The target was a MoaD/ThiS family protein from the TACK group.

Target sequence: MPLIEDFLDMYSMWKHVERTIKVYVQGELLELPWNTTVRDIHDMTDHNRESYIALVNGKPAPEDRYLEEGDVVMFTRITYHFSPVGGRG

Starting binder sequence: SKRLIRKIKNSIERISELAKKYAKGNKTQLIVLLFQLKKAEDAAIRKAKSGGSRRAAVKIIKQPIPFIISFMKSPKDAKRFFMEVAMVLAQ

Computed backbone of the complex, before any changes:
Amino acid sequence: MPLIEDFLDMYSMWKHVERTIKVYVQGELLELPWNTTVRDIHDMTDHNRESYIALVNGKPAPEDRYLEEGDVVMFTRITYHFSPVGGRG
Amino acid sequence: SKRLIRKIKNSIERISELAKKYAKGNKTQLIVLLFQLKKAEDAAIRKAKSGGSRRAAVKIIKQPIPFIISFMKSPKDAKRFFMEVAMVLAQ
């Protein structure tokens, strides 16, 4: 049988419900752990960082940014529309 | 070790089925819960590959459980979920 102490610890945490945040991810409202990062959203939605930029509330966000209640997360494909540095021309 | 990694994967599979059985919510929210278990699986496997013990891996697997319990249908289901998760991890 599992240790009763482990069960009581888990049950106690249930009574002190883990804080969650509600975040819009590409139009769907999700309830996520309070410590969710942009990286987690990349991984959960399978938007690799080499091809997609995460926009949080319309602004690019670093992958280690913690999300906050009410954040709106969208992904846009990386586009190469700037000229190379030191470019010809 | 390969044997510990297989145990981790089996444990996560079993706990995922328990989450599907006892958690409330729609399909989209369930994906969030299962993702938390996938994160824990990946972390536990990394720990095992670095020479970590079974006890260390179990500690990592336990990390998402408090979040998941907040989505149980009732206190009775939460208790059943925890008891069954504990049995899975005791193996």

All structures and outcomes here were computed, and none was checked by experiment.

The first variant, F71Y+F82W, changed two phenylalanines in helices 3 and 4 of the starting binder, which had no reliable placement on the target and hence no assignable contacts. Predicted affinity decreased. The variant could not be placed either, leaving the loss unexplained.

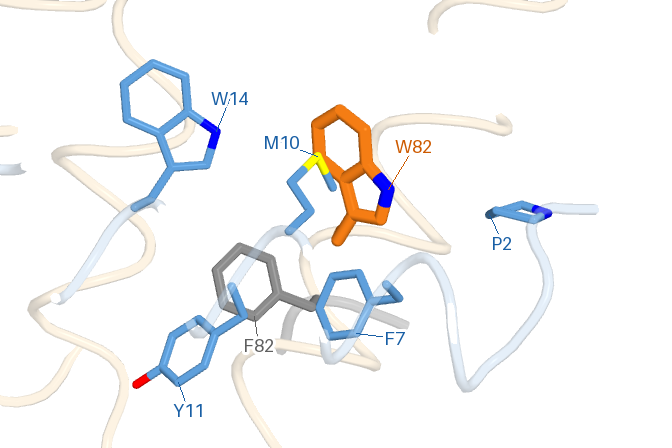
F82W near target Phe7, Met10, Tyr11 and Trp14, with the old side chain gray, the new one orange and target residues blue. These views use one predicted model apiece and draw its polar contacts as dashes; only those that persist from model to model count as bonds in the text.

F67I+I69L exchanged two hydrophobic residues in helix 3, again with no known partners. It scored below the starting design, and its position on the target remained uncertain.

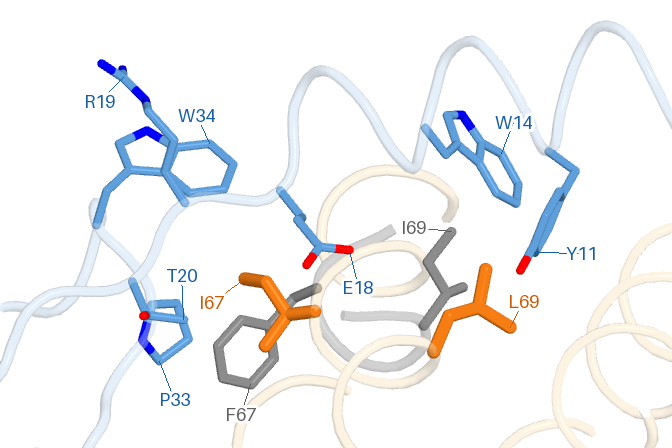
F67I+I69L with target residues including Trp14, Thr20 and Pro33.

In P66V+F71R, helix 3 gave up a proline and an aromatic ring whose contacts were undefined. The modelled interaction got weaker, with no dependable structure to show why.

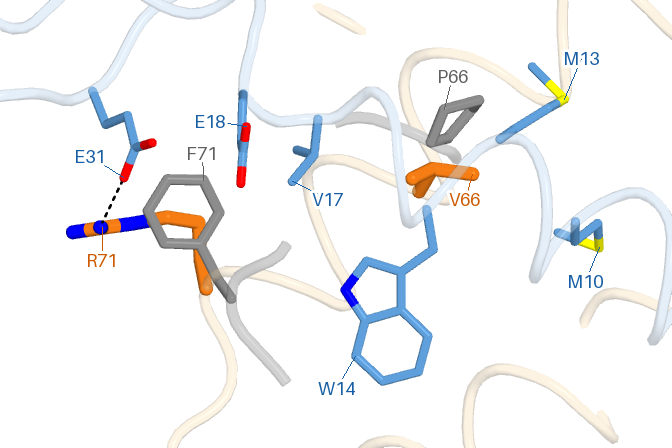
P66V+F71R near target Met10, Met13, Trp14 and Glu31.

F35R+F67L replaced phenylalanines in helices 2 and 3, neither with an established contact. This variant was expected to be a weaker binder than the start, and it too lacked a settled binding mode.

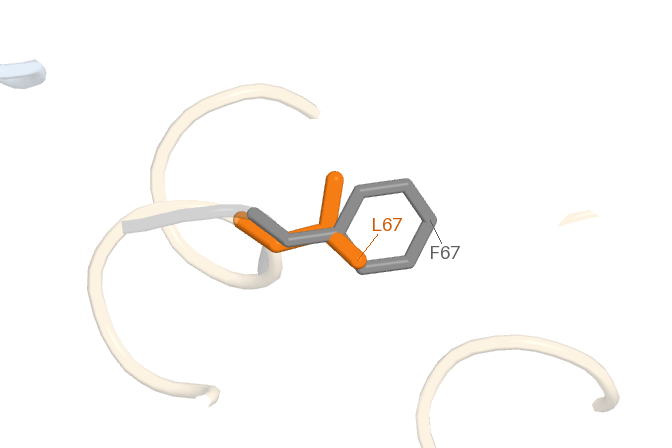
F67L, with the old binder overlaid on the new pose and no target residue close enough to draw.

F35Y+I69A added a hydroxyl to the binder's Phe35 and shortened its Ile69 in helix 3, both without known partners. Predicted affinity increased greatly, and the variant became the running best. The binder now had a defined position: Tyr35 hydrogen-bonded to target Asp40 and lay against target Asp40, Asp43 and Met44, while Ala69 just grazed target Trp14. Tyrosine probably suited this partly acidic, partly hydrophobic helix, and alanine may have left room for the tryptophan, though the two effects were not separated.

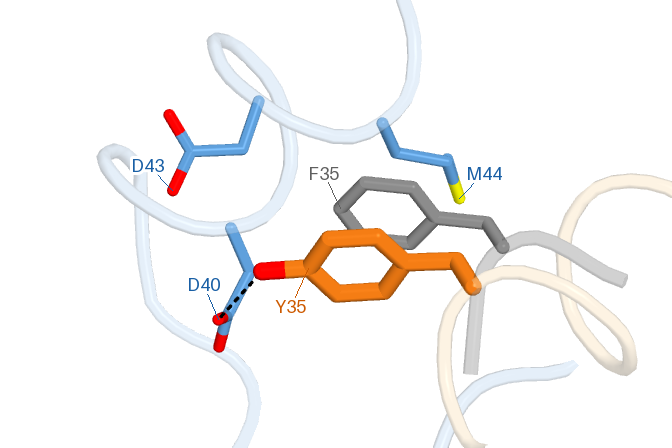
F35Y beside target Asp40, Asp43 and Met44.

K39Q+V85I altered Lys39 in helix 2, which formed a salt bridge with target Asp40, and Val85 in helix 4, which rested on target Met10. It scored far below the running best. The binder could no longer be placed reliably. Glutamine cannot supply a charge pair and isoleucine may have crowded the methionine, so either could have been responsible.

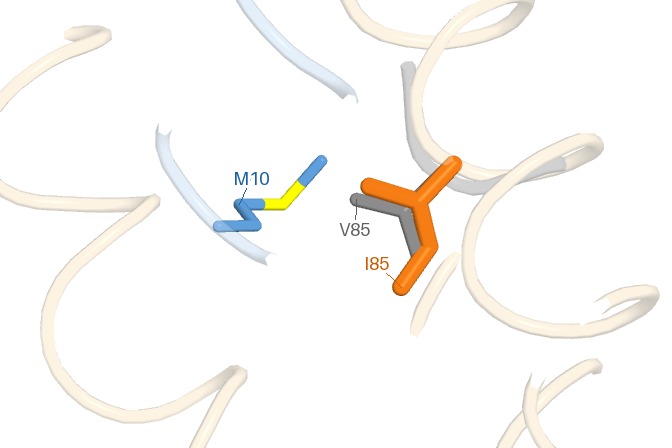
V85I beside target Met10, with the variant overlaid on the earlier design's pose.

T28R+P75L changed Thr28 in helix 2, which hydrogen-bonded to target Glu28 and touched target Leu30, and Pro75 in helix 4, which only brushed target Trp14. Predicted affinity was essentially unchanged, and neither substitution was kept. Arg28 formed a salt bridge with target Glu28 but lost the leucine contact, while Leu75 sat more fully against the tryptophan. The gains and losses may have cancelled.

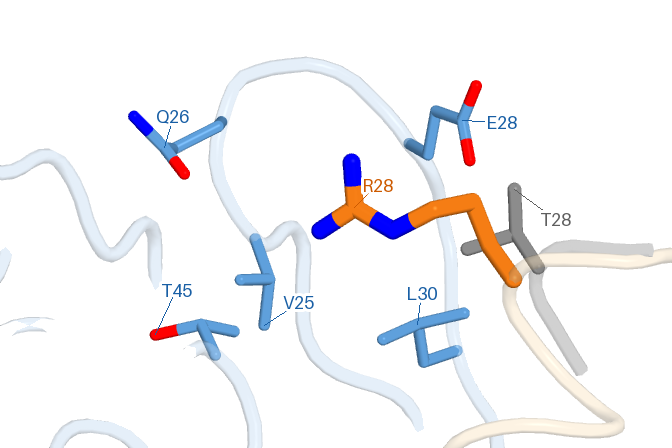
T28R among target residues including Glu28, Leu30 and Thr45.

I31R+K79E replaced Ile31 in helix 2, in marginal contact with target Met44, and Lys79 in helix 4, which lay against target Tyr11. The modelled interaction got stronger, and both substitutions were carried forward. Arg31 packed against the methionine, and Glu79 kept the tyrosine contact. Elsewhere, binder Arg55 gained a salt bridge to target Asp6, and binder Ala69 settled onto target Trp14. Arginine's reach and charge plausibly suited the acidic surroundings of the methionine, although K79E may also have contributed.

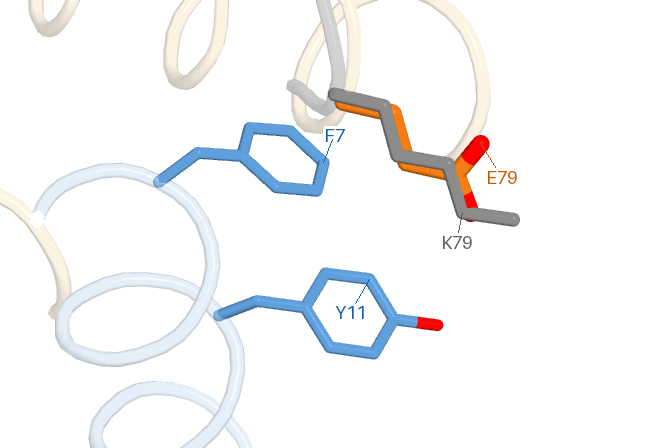
K79E beside target Phe7 and Tyr11.

F71H+A78Y involved Phe71, which leaned on target Glu31, and Ala78 in helix 4, which met target Trp14. The variant scored below the running best. His71 added a hydrogen bond to the glutamate and Tyr78 stayed on the tryptophan, but other contacts shifted: binder Ile65 gained target Trp14, for example, while binder Glu79 and Ala86 lost target Tyr11 and Leu3, respectively. The bulky tyrosine may have levered helix 4 away.

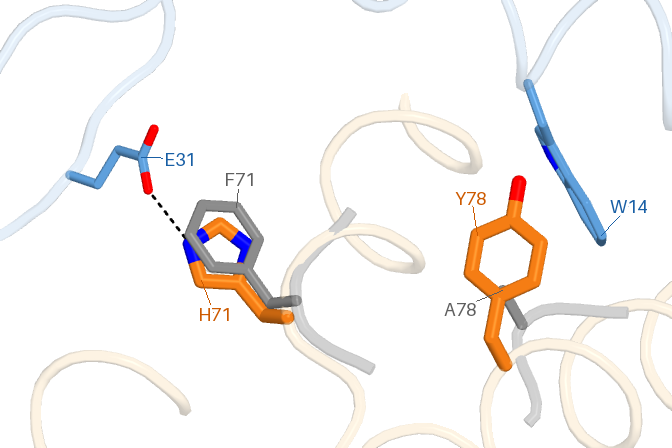
F71H+A78Y with target Trp14 and Glu31.

K39Y+F71Y put tyrosines in place of Lys39, the salt-bridge partner of target Asp40, and Phe71, the neighbor of target Glu31. Predicted affinity decreased sharply. Tyr39 found no lasting partner, Tyr71 only skimmed target Arg19, and helix 2 lost packing against target Leu30, Glu31 and Met44. Together with K39Q, this suggested that the lysine's charge helped anchor helix 2, though neither variant changed it alone.

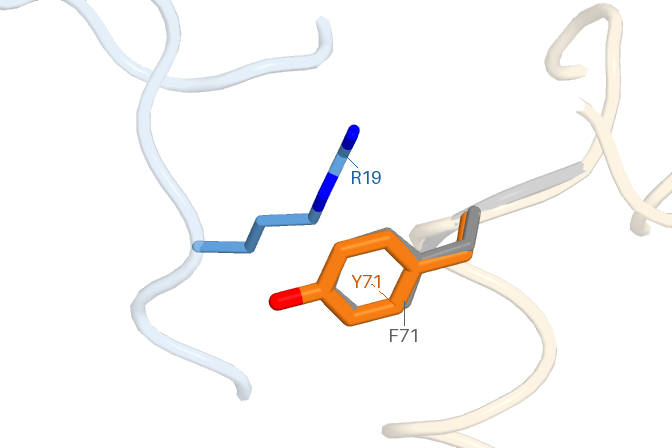
F71Y near target Arg19, with the old binder overlaid on the new pose.

I65V+A69I trimmed Ile65, which packed against target Met10, and enlarged Ala69, which sat on target Trp14. This helix 3 variant was expected to be a much weaker binder. Val65 hardly reached the methionine. Ile69 touched both target Tyr11 and Trp14, yet the binder lost contacts with target Asp6 and Met44. A large residue at position 69 may have kept the binder from seating properly, with the shorter valine possibly adding to the loss.

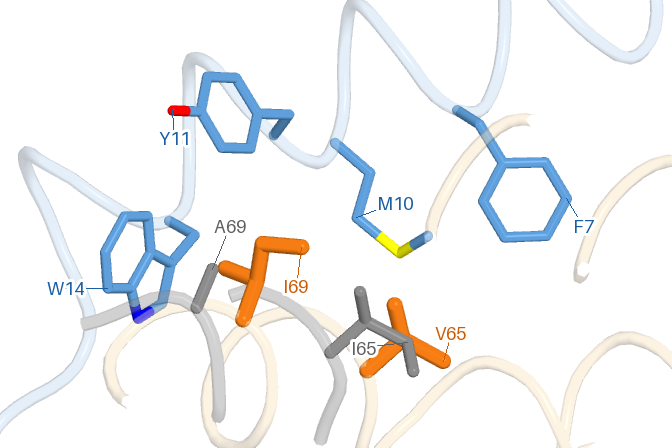
I65V+A69I facing target Phe7, Met10, Tyr11 and Trp14.

Q29G+E79R changed Gln29 in helix 2, which hydrogen-bonded to the backbone of target Glu31, and Glu79, which touched target Tyr11. The modelled interaction became far weaker. No trustworthy pose remained, so the cause was uncertain, but glycine both removes a hydrogen-bonding side chain and tends to destabilize helices.

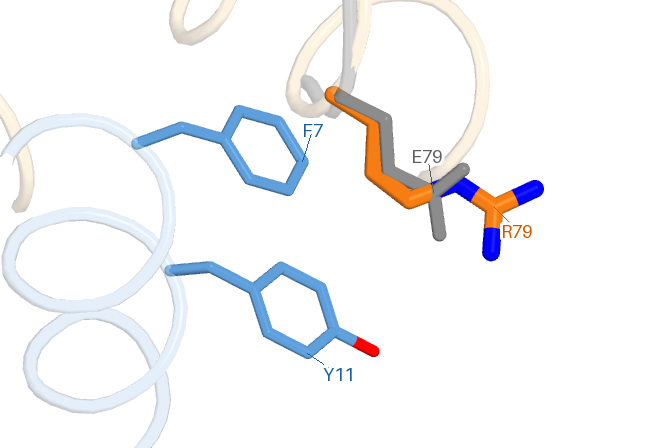
E79R near target Phe7 and Tyr11.

F71H+F82M replaced Phe71, against target Glu31, and Phe82, nestled among target Phe7, Met10, Tyr11 and Trp14. It scored above the running best and took its place. His71 hydrogen-bonded to the glutamate, Met82 retained all the partners of the phenylalanine, and binder Glu79 gained contact with target Trp14. Histidine offered a polar match for the carboxylate, and flexible methionine may have fitted the aromatic patch more easily. Since F71H had also appeared in a lower-scoring variant, its hydrogen bond did not by itself guarantee a gain.

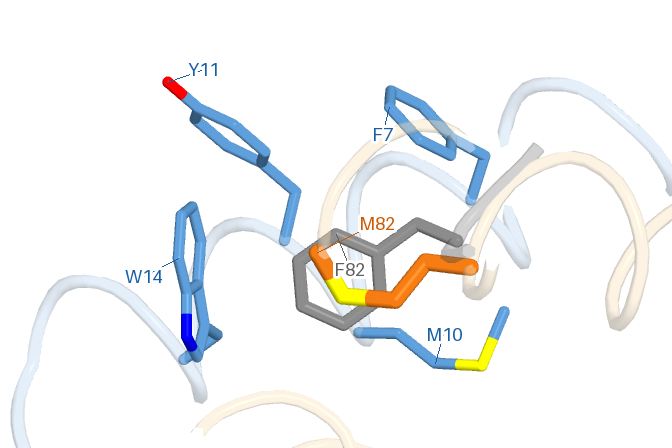
F82M among target Phe7, Met10, Tyr11 and Trp14.

R31K+V58I made two conservative exchanges. Binder Arg31 by then hydrogen-bonded to the backbone of target Met44, packed against target Met44 and Thr45, and formed a salt bridge with target Asp46, whereas Val58 in helix 3 scarcely reached target Asp6. The variant scored about level with the running best and was not adopted. Lys31 kept only a faint contact with the methionine, and Ile58 remained peripheral. The contacts did not explain this tolerance, though retaining a positive charge may have sufficed.

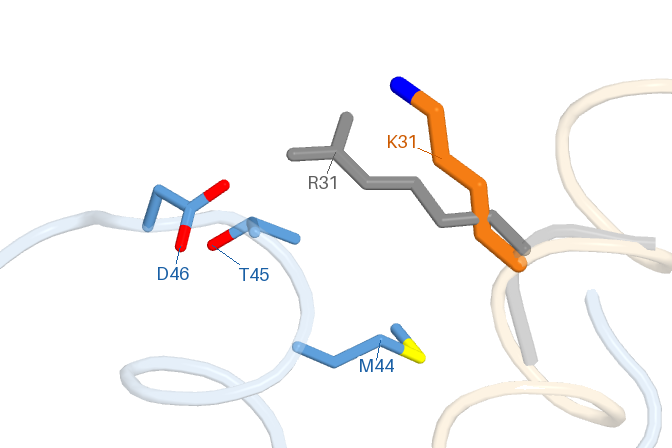
R31K beside target Met44, Thr45 and Asp46.

R31A+V32M substituted the same arginine and the adjacent Val32, which sat among target Leu30, Leu32 and Met44. A large decrease in predicted affinity followed. Ala31 made only glancing contact with target Met44, and Met32 kept the valine's partners except target Leu30. Loss of the positive charge near target Asp46 was a likely cause, perhaps compounded by a poorer fit of the longer methionine.

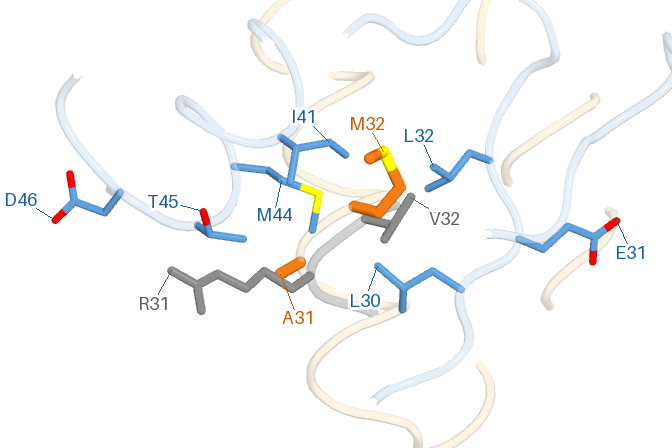
R31A+V32M with target residues including Leu30, Leu32, Met44 and Asp46.

R31E+F67S reversed the charge of Arg31, the partner of target Asp46, and replaced Phe67, which lay across target Thr20, Leu32 and Pro33. It scored far below the running best. Glu31 had no stable contact, and Ser67 merely brushed target Val17. The glutamate was probably repelled by the acidic surface, while serine seemed too small and polar to stand in for the ring.

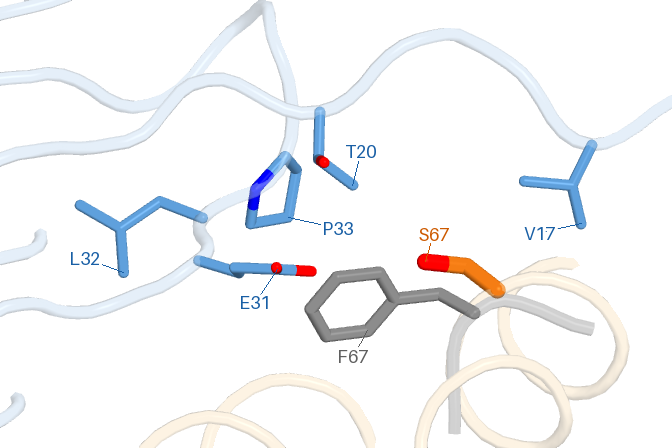
F67S near target Val17, Thr20, Leu32 and Pro33.

M82V+V85I changed two helix 4 residues that shared target Met10, with Met82 also reaching target Phe7, Tyr11 and Trp14. The modelled interaction weakened greatly. Val82 kept only target Met10 and Trp14, Ile85 stayed on the methionine, and binder Ala86 lost target Leu3. Valine was probably too short to span the patch, although V85I had now featured in two steep declines and could have shared the blame.

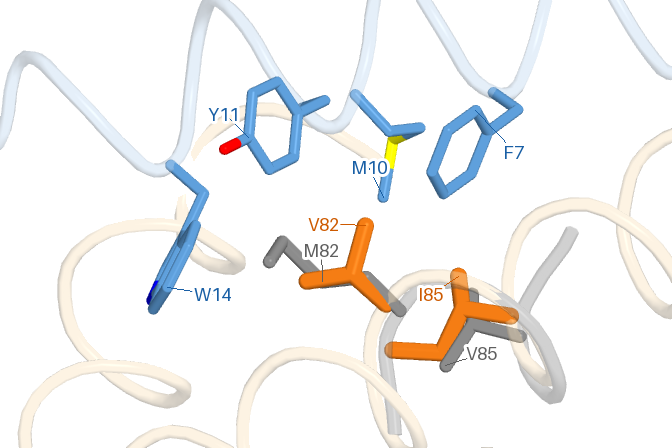
M82V+V85I facing target Phe7, Met10, Tyr11 and Trp14.

P75V+A86F replaced Pro75, at the edge of target Trp14, and Ala86 in helix 4, which rested on target Leu3 and Phe7. The result was expected to be a weaker binder. Both new residues kept those contacts, and binder Glu79 gained a hydrogen bond to target Tyr11. However, binder Lys62 lost its salt bridge to target Asp9 and its packing against target Asp6 and Met10, suggesting that the added ring displaced the neighboring helix 3.

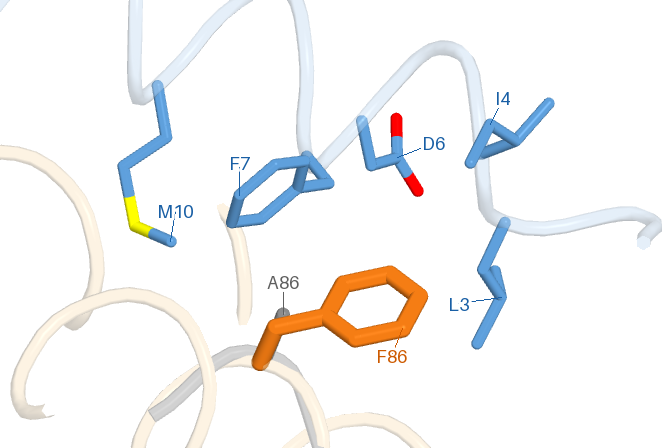
A86F near target Leu3, Asp6, Phe7 and Met10.

Y35R+S70M exchanged Tyr35, hydrogen-bonded to target Asp40, and Ser70 in helix 3, in light contact with target Trp14. Predicted affinity decreased steeply. Arg35 formed salt bridges with target Asp40 and Asp43, and Met70 reached target Val17 and Thr20, but binder Arg31 lost its packing against target Met44 and its salt bridge to target Asp46. Two arginines a helical turn apart may have competed, or the methionine may have shifted the binder.

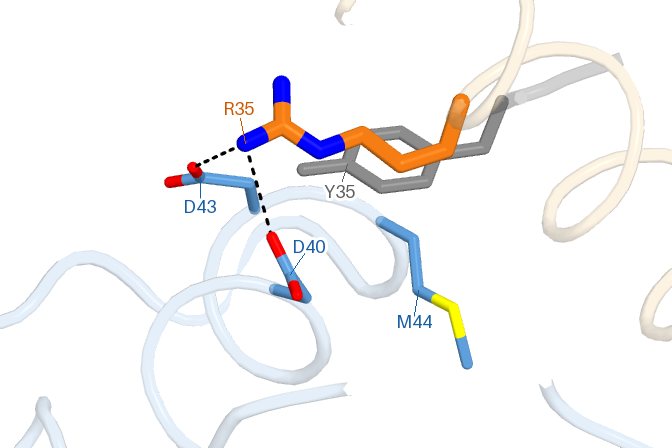
Y35R beside target Asp40, Asp43 and Met44.

The best design overall carried I31R+F35Y+I69A+F71H+K79E+F82M. It scored far above the start and had a confidently modelled interface.

Final binder sequence: SKRLIRKIKNSIERISELAKKYAKGNKTQLRVLLYQLKKAEDAAIRKAKSGGSRRAAVKIIKQPIPFIASHMKSPKDAERFMMEVAMVLAQ

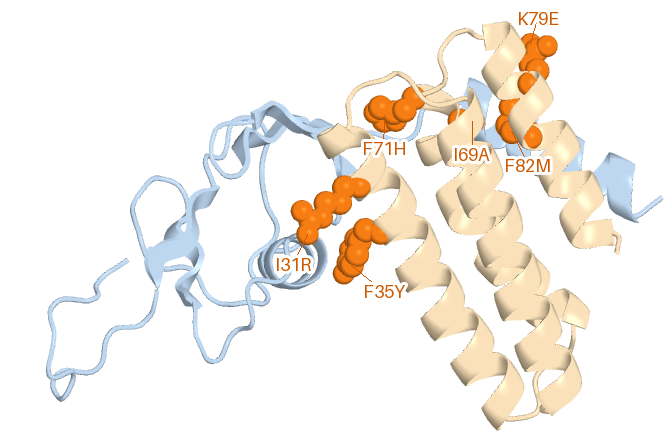
The final complex, with the target pale blue, the binder pale orange and the side chains that differ from the start as orange spheres.

The predictions favored a binder that covered three neighboring target surfaces, although paired substitutions made each position's preference an inference. Along the acidic stretch from target Asp40 to Asp46, they favored a long, positive side chain at binder position 31, a tyrosine able to both pack and hydrogen-bond at 35, and lysine at 39. On the target's strands, binder Val32 and Phe67 supplied hydrophobic cover around target Leu30, Leu32 and Pro33, while the binder's polar Thr28, Gln29 and His71 hydrogen-bonded to target Glu28 and Glu31.

Against the hydrophobic face formed by target Leu3, Phe7, Met10, Tyr11 and Trp14, the models favored flexible methionine at binder position 82, isoleucine at 65, valine at 85 and small alanines at 69, 78 and 86. Binder Glu79 lay along the aromatic edge, and binder Lys62 paired with target Asp6 and Asp9. Predicted affinity decreased in variants that enlarged those alanines or Val85, removed the positive charge at 31 or 39, put arginine at 35, or cut binder Gln29, Ile65, Phe67 or Met82 down to smaller residues. New local contacts were generally not favored when they came at the cost of established ones elsewhere.